# Antibody Fv replacements at the surface of an acyl carrier protein

An isoleucine in the last helix of the target, an acyl carrier protein from Chloroflexota, lay among several nonpolar side chains of the starting antibody Fv. All structures and changes in binding described here were computed, and none was checked by experiment.

Target sequence: MPFEEFKHIIAEELQVEEGKVVREASFIDDLLADSIQLVELMLRLEEMGIGIPIETAWEVETVGDAYRLYKEHAILKA

Starting Fv: VH: QVQLVQSGAEVKKPGASVKVSCKASGYTFTDYAISWVRQAPGQGLEWMGWIYAKLGKTNYAQKLQGRVTMTTDTSTSTAYMELRSLRSDDTAVYYCARLDLEDTFAIDLWGRGTLVTVSS VL: DIQMTQSPSSVSASVGDRVTITCRASQGNSFYLAWYQQKPGKAPKLLIYAASTLESGVPSRFSGSGSGTDFTLTISSLQPEDFATYYCQQQSDLRYTFGGGTKVEIK

Structure prediction before any mutation:
Amino acid sequence: MPFEEFKHIIAEELQVEEGKVVREASFIDDLLADSIQLVELMLRLEEMGIGIPIETAWEVETVGDAYRLYKEHAILKA
Amino acid sequence: QVQLVQSGAEVKKPGASVKVSCKASGYTFTDYAISWVRQAPGQGLEWMGWIYAKLGKTNYAQKLQGRVTMTTDTSTSTAYMELRSLRSDDTAVYYCARLDLEDTFAIDLWGRGTLVTVSS
Amino acid sequence: DIQMTQSPSSVSASVGDRVTITCRASQGNSFYLAWYQQKPGKAPKLLIYAASTLESGVPSRFSGSGSGTDFTLTISSLQPEDFATYYCQQQSDLRYTFGGGTKVEIK
């Protein structure tokens, strides 16, 4: 999906302003997501077929990290 | 200057093959996929497939599976599309196009097109 | 592959008219849509991506909307340079398909 839609999904799930969801934004430090919200976001993304491998989830700090892993996974499965 | 430069027009007979080239300049070739789109005279646009050299991945339209091959040469920033077993209904303008699989997931730059005429 | 039904196939309009073009995907998992403009003898040009995001340099009279299976391109006040053929394009699992096109002609 385009980044514009990816950020829209994150903004809705985390209940933050879309303008704050930039590639450089930390989920914890900038978007202030708690652990429950992060689990719900991961489940939402998985339901949409946008899954990030759970073994790499600990490497994700920023929105840009998540989007990069999503894109690579989606392109390789296409 | 950001551009895609395609090879010249071709005339082929039914049963032959054609290979169209597309040289990219003015940007990092491996940062984008190359999509191929054709348009028969007086008809609409038909997506043929894309190739993404960064990940070594191709994706072809179902209708063309088995007849089309897309390749790249990253050392020359050039993409190629080969269509085999040509028929008269393969007569079309063939476009190469830059596909942004990193952000927009849309085609943001088009070549001028290459006319391929298939006639007996 | 997903079929895109684009309507109308042509529209006859005057300068200043509001023009609306629609696309419908054959399956409900088409998430994003792009719109392209093509003038005779020219390659297409990207107008809109992600259903509603304007490409850089595209006039603000162009707008896109919709989600799921139903999408619209609107030209709020048709200009002489807007007489062209318009195509929608969707992606599903990174497999792209174009709509049949809508020719916008001078009335």

Numbering is sequential along each chain. Antibody residues carry the prefix VH or VL, and unprefixed residues belong to the target. The isoleucine, I75, was approached mainly by CDR-H2, while CDR-H3 and CDR-L1 met the target's N-terminus. Each candidate was built on and compared with the baseline, the best design up to that point.

## VH W50M, VH K57M and VL Y32V

Combining VH W50M, VH K57M and VL Y32V was predicted to weaken binding greatly. VH W50 and VH K57 had rested against I75, the lysine also hydrogen-bonding to the backbone of L76 and A78, while VL Y32 had covered M1, P2 and E5. No reliable pose emerged, but methionine could have supplied neither the broad ring nor the lysine's hydrogen bonds.

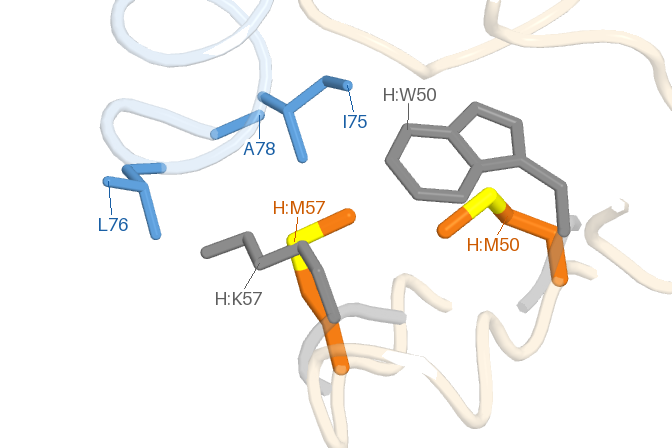
VH K57M and VH W50M near I75, L76 and A78, with old side chains gray, new ones orange and target residues blue. Only one of the repeated predictions is pictured each time, with dashes for its possible hydrogen bonds; the text follows the consensus of the predictions, so the two can differ.

## VH L55P and VL Y32L

With VH L55P and VL Y32L, the modelled interface deteriorated sharply. The original residues had touched I75 and the N-terminus, respectively. The candidate could not be placed with confidence, so distortion of CDR-H2 by proline remained only a possibility.

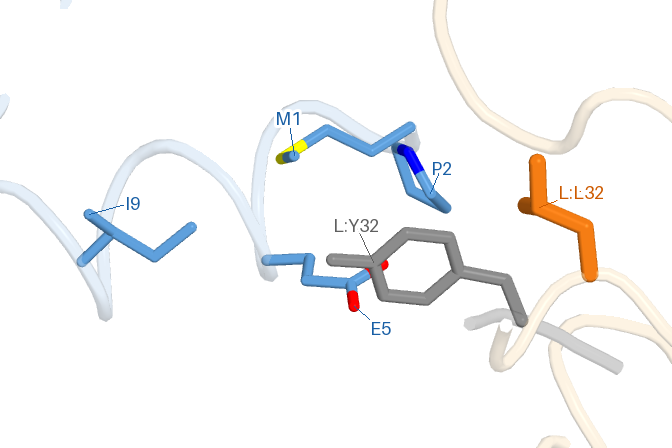
VL Y32L beside M1, P2, E5 and I9.

## VH E102Y and VL Y32I

VH E102Y with VL Y32I was predicted to destabilize the complex severely. VH E102 had formed a salt bridge and a backbone hydrogen bond with K71. Tyrosine lacked the charge for that bridge, although without a dependable pose its effect could not be separated from that of the VL replacement.

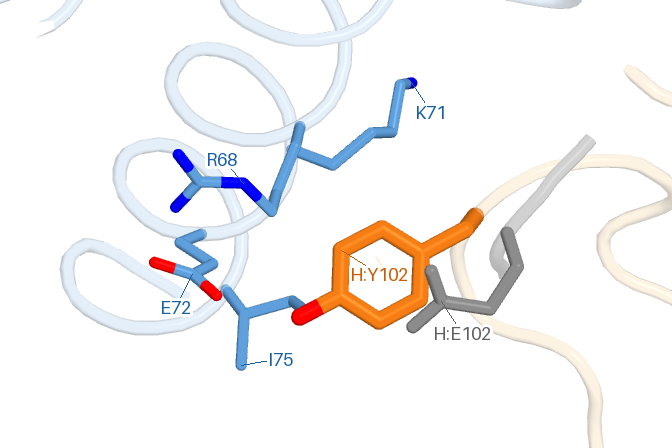
VH E102Y with R68, K71, E72 and I75.

## VH D103Q and VL Y32R

A large loss of binding was predicted for VH D103Q plus VL Y32R. In CDR-H3, VH D103 had paired with R23 and made backbone hydrogen bonds with F3 and Y67. Neutral glutamine would forfeit the salt bridge, but the binding geometry was too uncertain to confirm this.

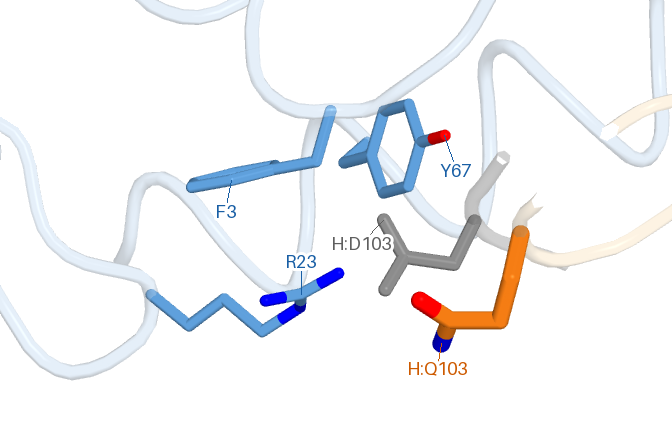
VH D103Q with F3, R23 and Y67.

## VH D103I and VL Y32E

The pair VH D103I and VL Y32E was predicted to diminish binding. Isoleucine likewise offered R23 no counter-charge, and the glutamate replaced a ring that had lain against the acidic E5. Either could have contributed, though the pose was again unresolved.

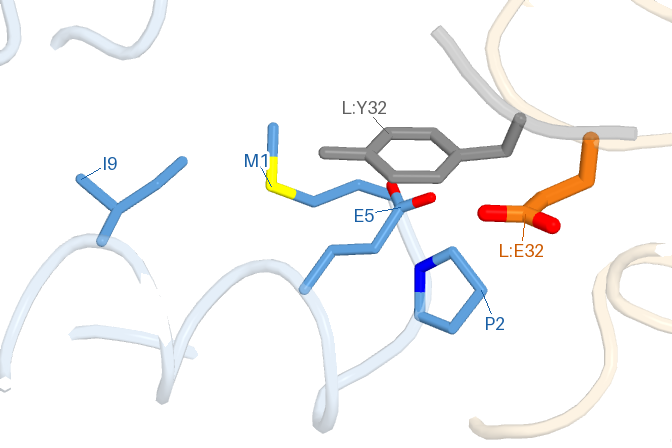
VL Y32E near M1, P2, E5 and I9.

## VH Y52V and VH F105S

The modelled interface deteriorated markedly with VH Y52V and VH F105S. Both replacements removed rings, that of VH Y52 from I75 and that of VH F105 from M1, P2 and K71. The small substitutes may have left gaps, but no trustworthy pose was available to show them.

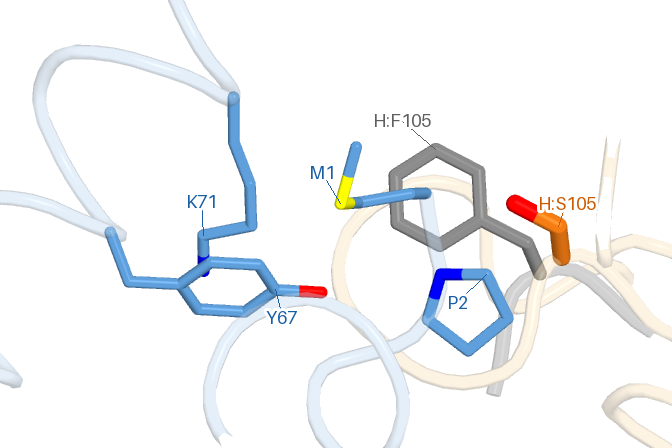
VH F105S superposed on the baseline pose, with M1, P2, Y67 and K71.

## VH F105D and VL F31Y

Together, VH F105D and VL F31Y were predicted to strengthen binding greatly. Where phenylalanine had only leaned against M1, P2 and K71, VH D105 formed a salt bridge with K71 and a hydrogen bond to the M1 backbone while still touching P2. VH E102 gave up its bonds to K71, VH L101 gained a backbone hydrogen bond to that lysine, and VL L94 moved from A78 toward A74.

VL position 31 made no lasting contact before or after. The aspartate's fit between a lysine and the N-terminus therefore seemed the likelier cause, though it was not tested alone. This candidate became the baseline.

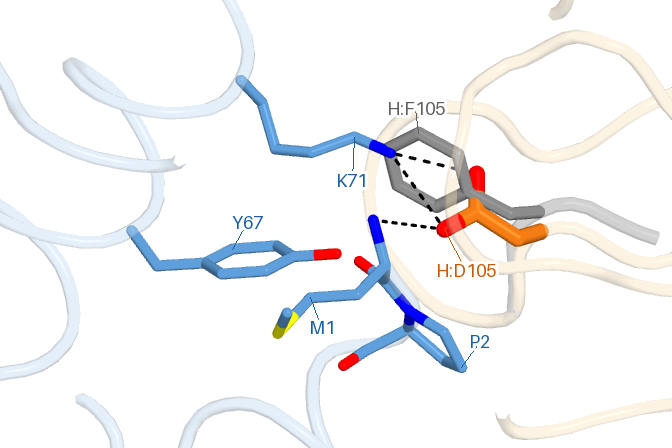
VH F105D among M1, P2, Y67 and K71.

## VH D105E, VL Y31D and VL Y32W

Introducing VH D105E, VL Y31D and VL Y32W was predicted to destabilize the complex. The longer glutamate kept the bonds to M1 and K71, and the tryptophan added M1 to the contacts with P2 and E5. However, VL D31 grazed E5, VH E102 came close to E72, and VH W50 left A78. Repulsion between the acidic groups may have outweighed a new salt bridge from VH K54 to E72.

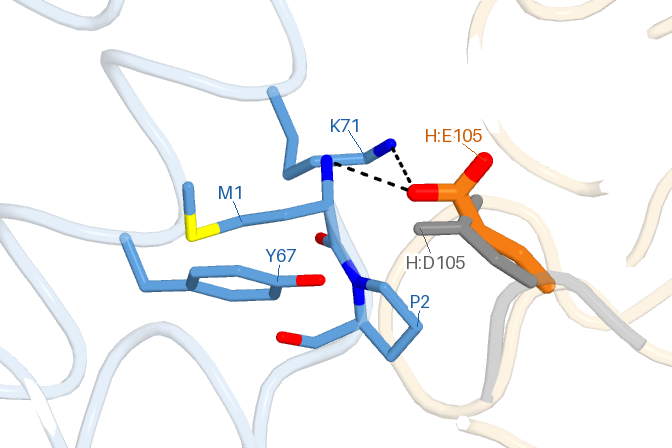
VH D105E among M1, P2, Y67 and K71.

## VH K57G, VL Y32N and VL Y96V

Binding was predicted to weaken with VH K57G, VL Y32N and VL Y96V. Glycine lost the lysine's contacts with I75 and L76 and its hydrogen bonds to the L76 and A78 backbone, a plausible source of the decline. VL N32 retained P2 while VL Y31 took over contact with E5. VL position 96 had no persistent contact in either form.

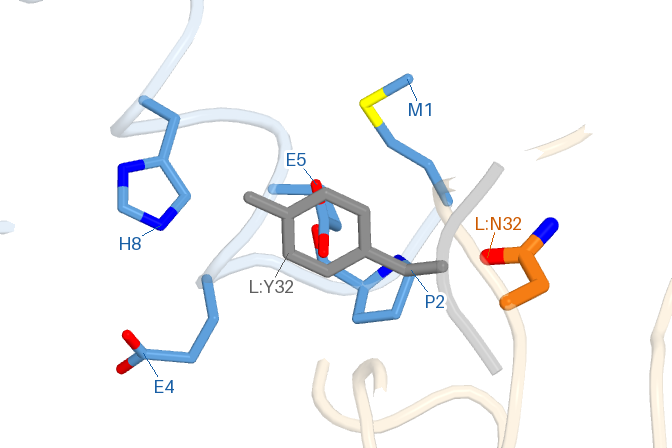
VL Y32N with M1, P2, E4, E5 and H8.

## VH A33G and VH Y52F

VH A33G and VH Y52F left predicted binding essentially unchanged. Phenylalanine met I75 as tyrosine had, suggesting that the hydroxyl was dispensable, and VH position 33 stayed out of regular contact. VH L55 gained L76 while VH L101 lost I75. The baseline was retained.

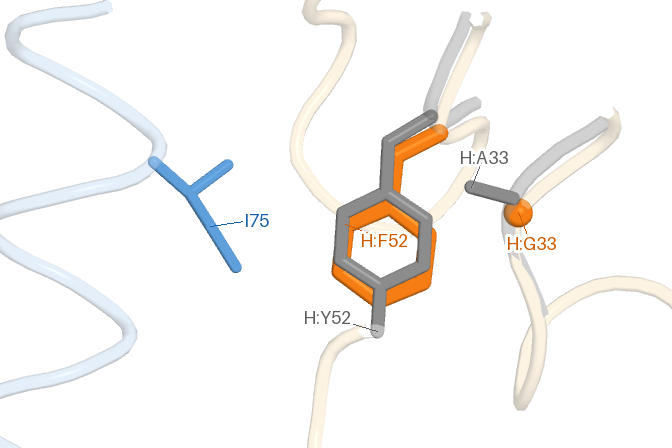
VH Y52F and VH A33G, shown with I75.

## VH E102Q and VL L94G

The candidate carrying VH E102Q and VL L94G was predicted to diminish binding substantially. VH E102 had by then been making a backbone hydrogen bond with R23, whereas glutamine only skimmed the helix from Y67 to I75. Glycine gave up the leucine's hold on A74 and I75 and merely brushed A78. The pose shifted, separating VH K57 from I75 and breaking the hydrogen bond from VH L101 to K71. New contacts, including a VH K54 salt bridge to E72, apparently did not compensate.

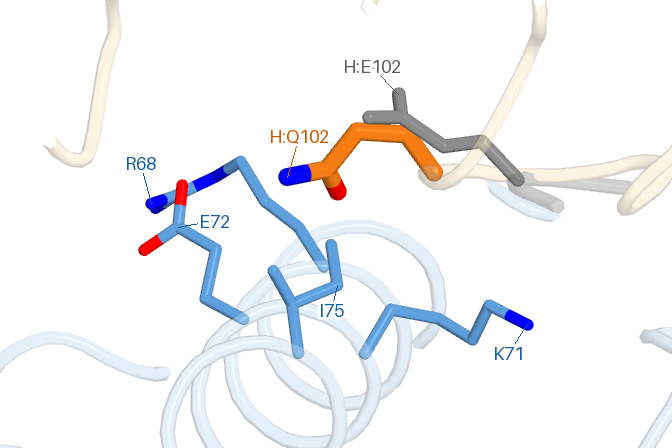
VH E102Q with R68, K71, E72 and I75.

## VH D105Y and VL Y32R

Under VH D105Y and VL Y32R, the modelled interface deteriorated severely. Tyrosine removed the carboxylate that had engaged K71 and M1, and arginine replaced the ring beside P2 and E5. No credible pose was found, but the result was consistent with a preference for an acid at VH position 105.

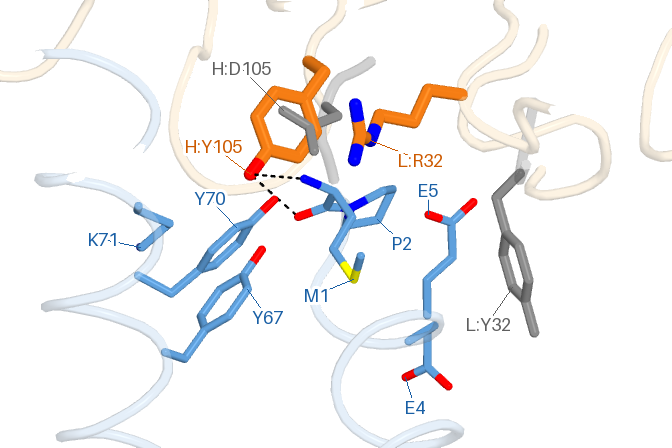
VH D105Y and VL Y32R with M1, P2, E4, E5, Y67, Y70 and K71.

## VH Y52F and VL S30Y

Pairing VH Y52F with VL S30Y had little effect on predicted binding. Phenylalanine again preserved the contact with I75. VL S30 had only grazed E5, and the tyrosine reached M48 instead, without evident benefit. Neither replacement was carried forward.

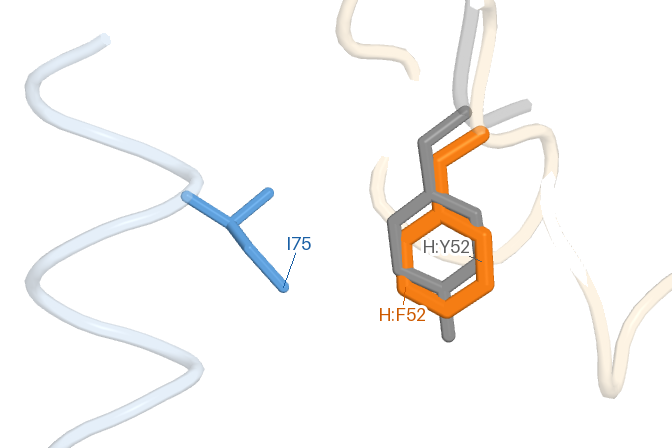
VH Y52F beside I75.

## VH K57Y and VL Y32F

VH K57Y and VL Y32F were predicted to destabilize the complex considerably. VL F32 kept the contacts with P2 and E5, and VH Y57 still lay against I75 and L76, but the hydrogen bonds to the L76 and A78 backbone disappeared. VH W50 also lost A78, and VH L55 lost E72. The pattern suggested that nonpolar contact could not substitute for the lysine's amino group.

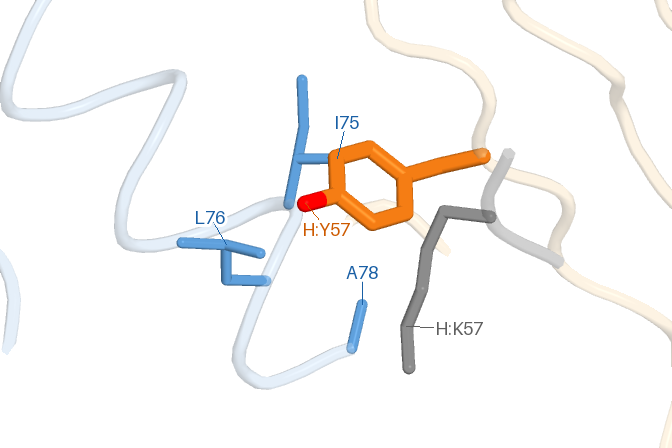
VH K57Y beside I75, L76 and A78.

## VH T58A, VL N29H and VL Y32G

The combination of VH T58A, VL N29H and VL Y32G was predicted to boost binding. The first two positions had no sustained contact before or after, and glycine kept only a trace of the tyrosine's contact with P2 and E5. The neighboring VL Y31, however, now settled against M1 and M48. Removing one ring may have let the other approach, though no replacement was isolated. All three entered the baseline.

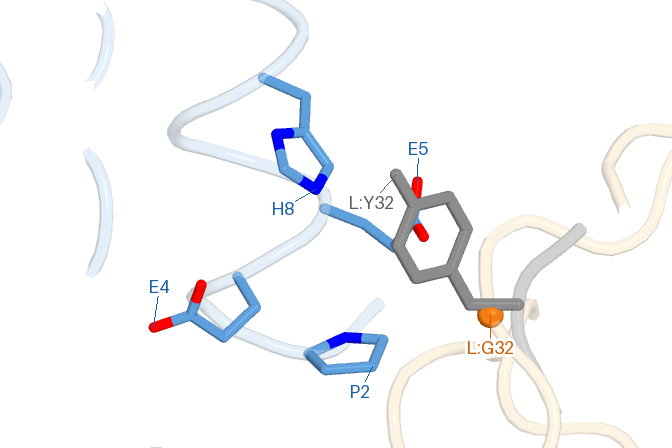
VL Y32G with P2, E4, E5 and H8.

## VH L55R and VL G32H

With VH L55R and VL G32H, binding was predicted to weaken sharply. Arginine formed a salt bridge with E72 and kept I75, but lost the leucine's contact with L76. Histidine touched M1, P2 and E5 and hydrogen-bonded to E5. Meanwhile, VH W50 lost I75, VH K57 no longer rested on L76, and VL Y31 left M1. The added polar bonds appeared to come at the expense of more valuable nonpolar contacts.

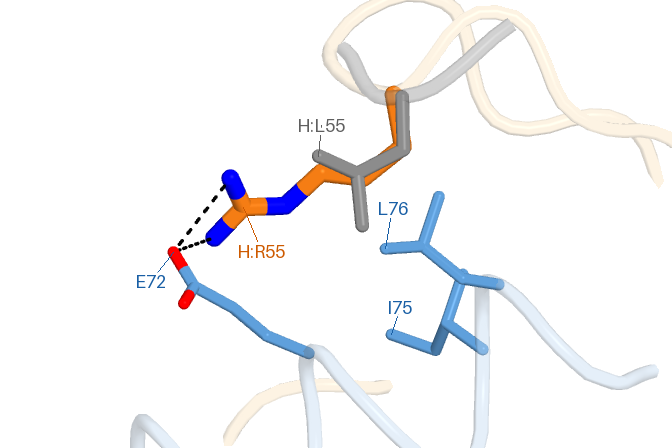
VH L55R beside E72, I75 and L76.

## Final design and preferences of the site

The best design carried VH T58A, VH F105D, VL N29H, VL F31Y and VL Y32G. Its modelled interface was confidently placed and greatly improved over the start.

Final Fv: VH: QVQLVQSGAEVKKPGASVKVSCKASGYTFTDYAISWVRQAPGQGLEWMGWIYAKLGKANYAQKLQGRVTMTTDTSTSTAYMELRSLRSDDTAVYYCARLDLEDTDAIDLWGRGTLVTVSS VL: DIQMTQSPSSVSASVGDRVTITCRASQGHSYGLAWYQQKPGKAPKLLIYAASTLESGVPSRFSGSGSGTDFTLTISSLQPEDFATYYCQQQSDLRYTFGGGTKVEIK

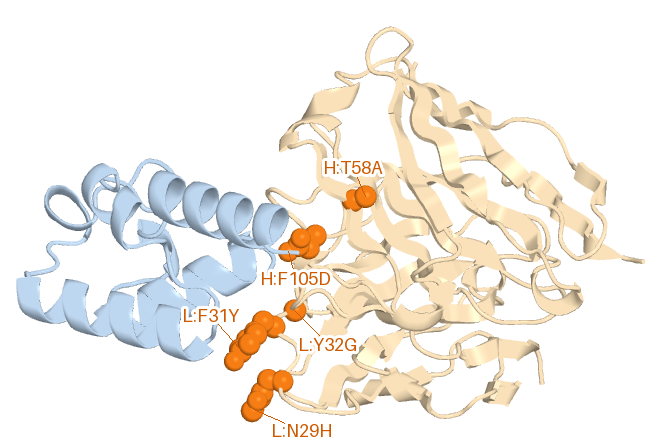
The final complex, with the target pale blue, the Fv pale orange and side chains that differ from the start as orange spheres.

The predictions favored a nonpolar enclosure for I75, built from VH W50, a tyrosine or phenylalanine at VH position 52, VH L55, VH L101 and VL L94. At its edge they favored VH K57, a hydrogen-bond donor for the L76 and A78 backbone. In CDR-H3 they favored aspartates, with VH D103 facing R23 and VH D105 bridging K71 and M1. Near the N-terminus, the preferred arrangement was VL Y31 against M1 and M48, with glycine beside it.

The predictions disfavored candidates that stripped side chains from around I75, removed VH K57 or the CDR-H3 acids, brought acids close to E5 or E72, or gained polar bonds while loosening nonpolar contacts. Because every candidate combined replacements, these preferences remained inferences for any single position.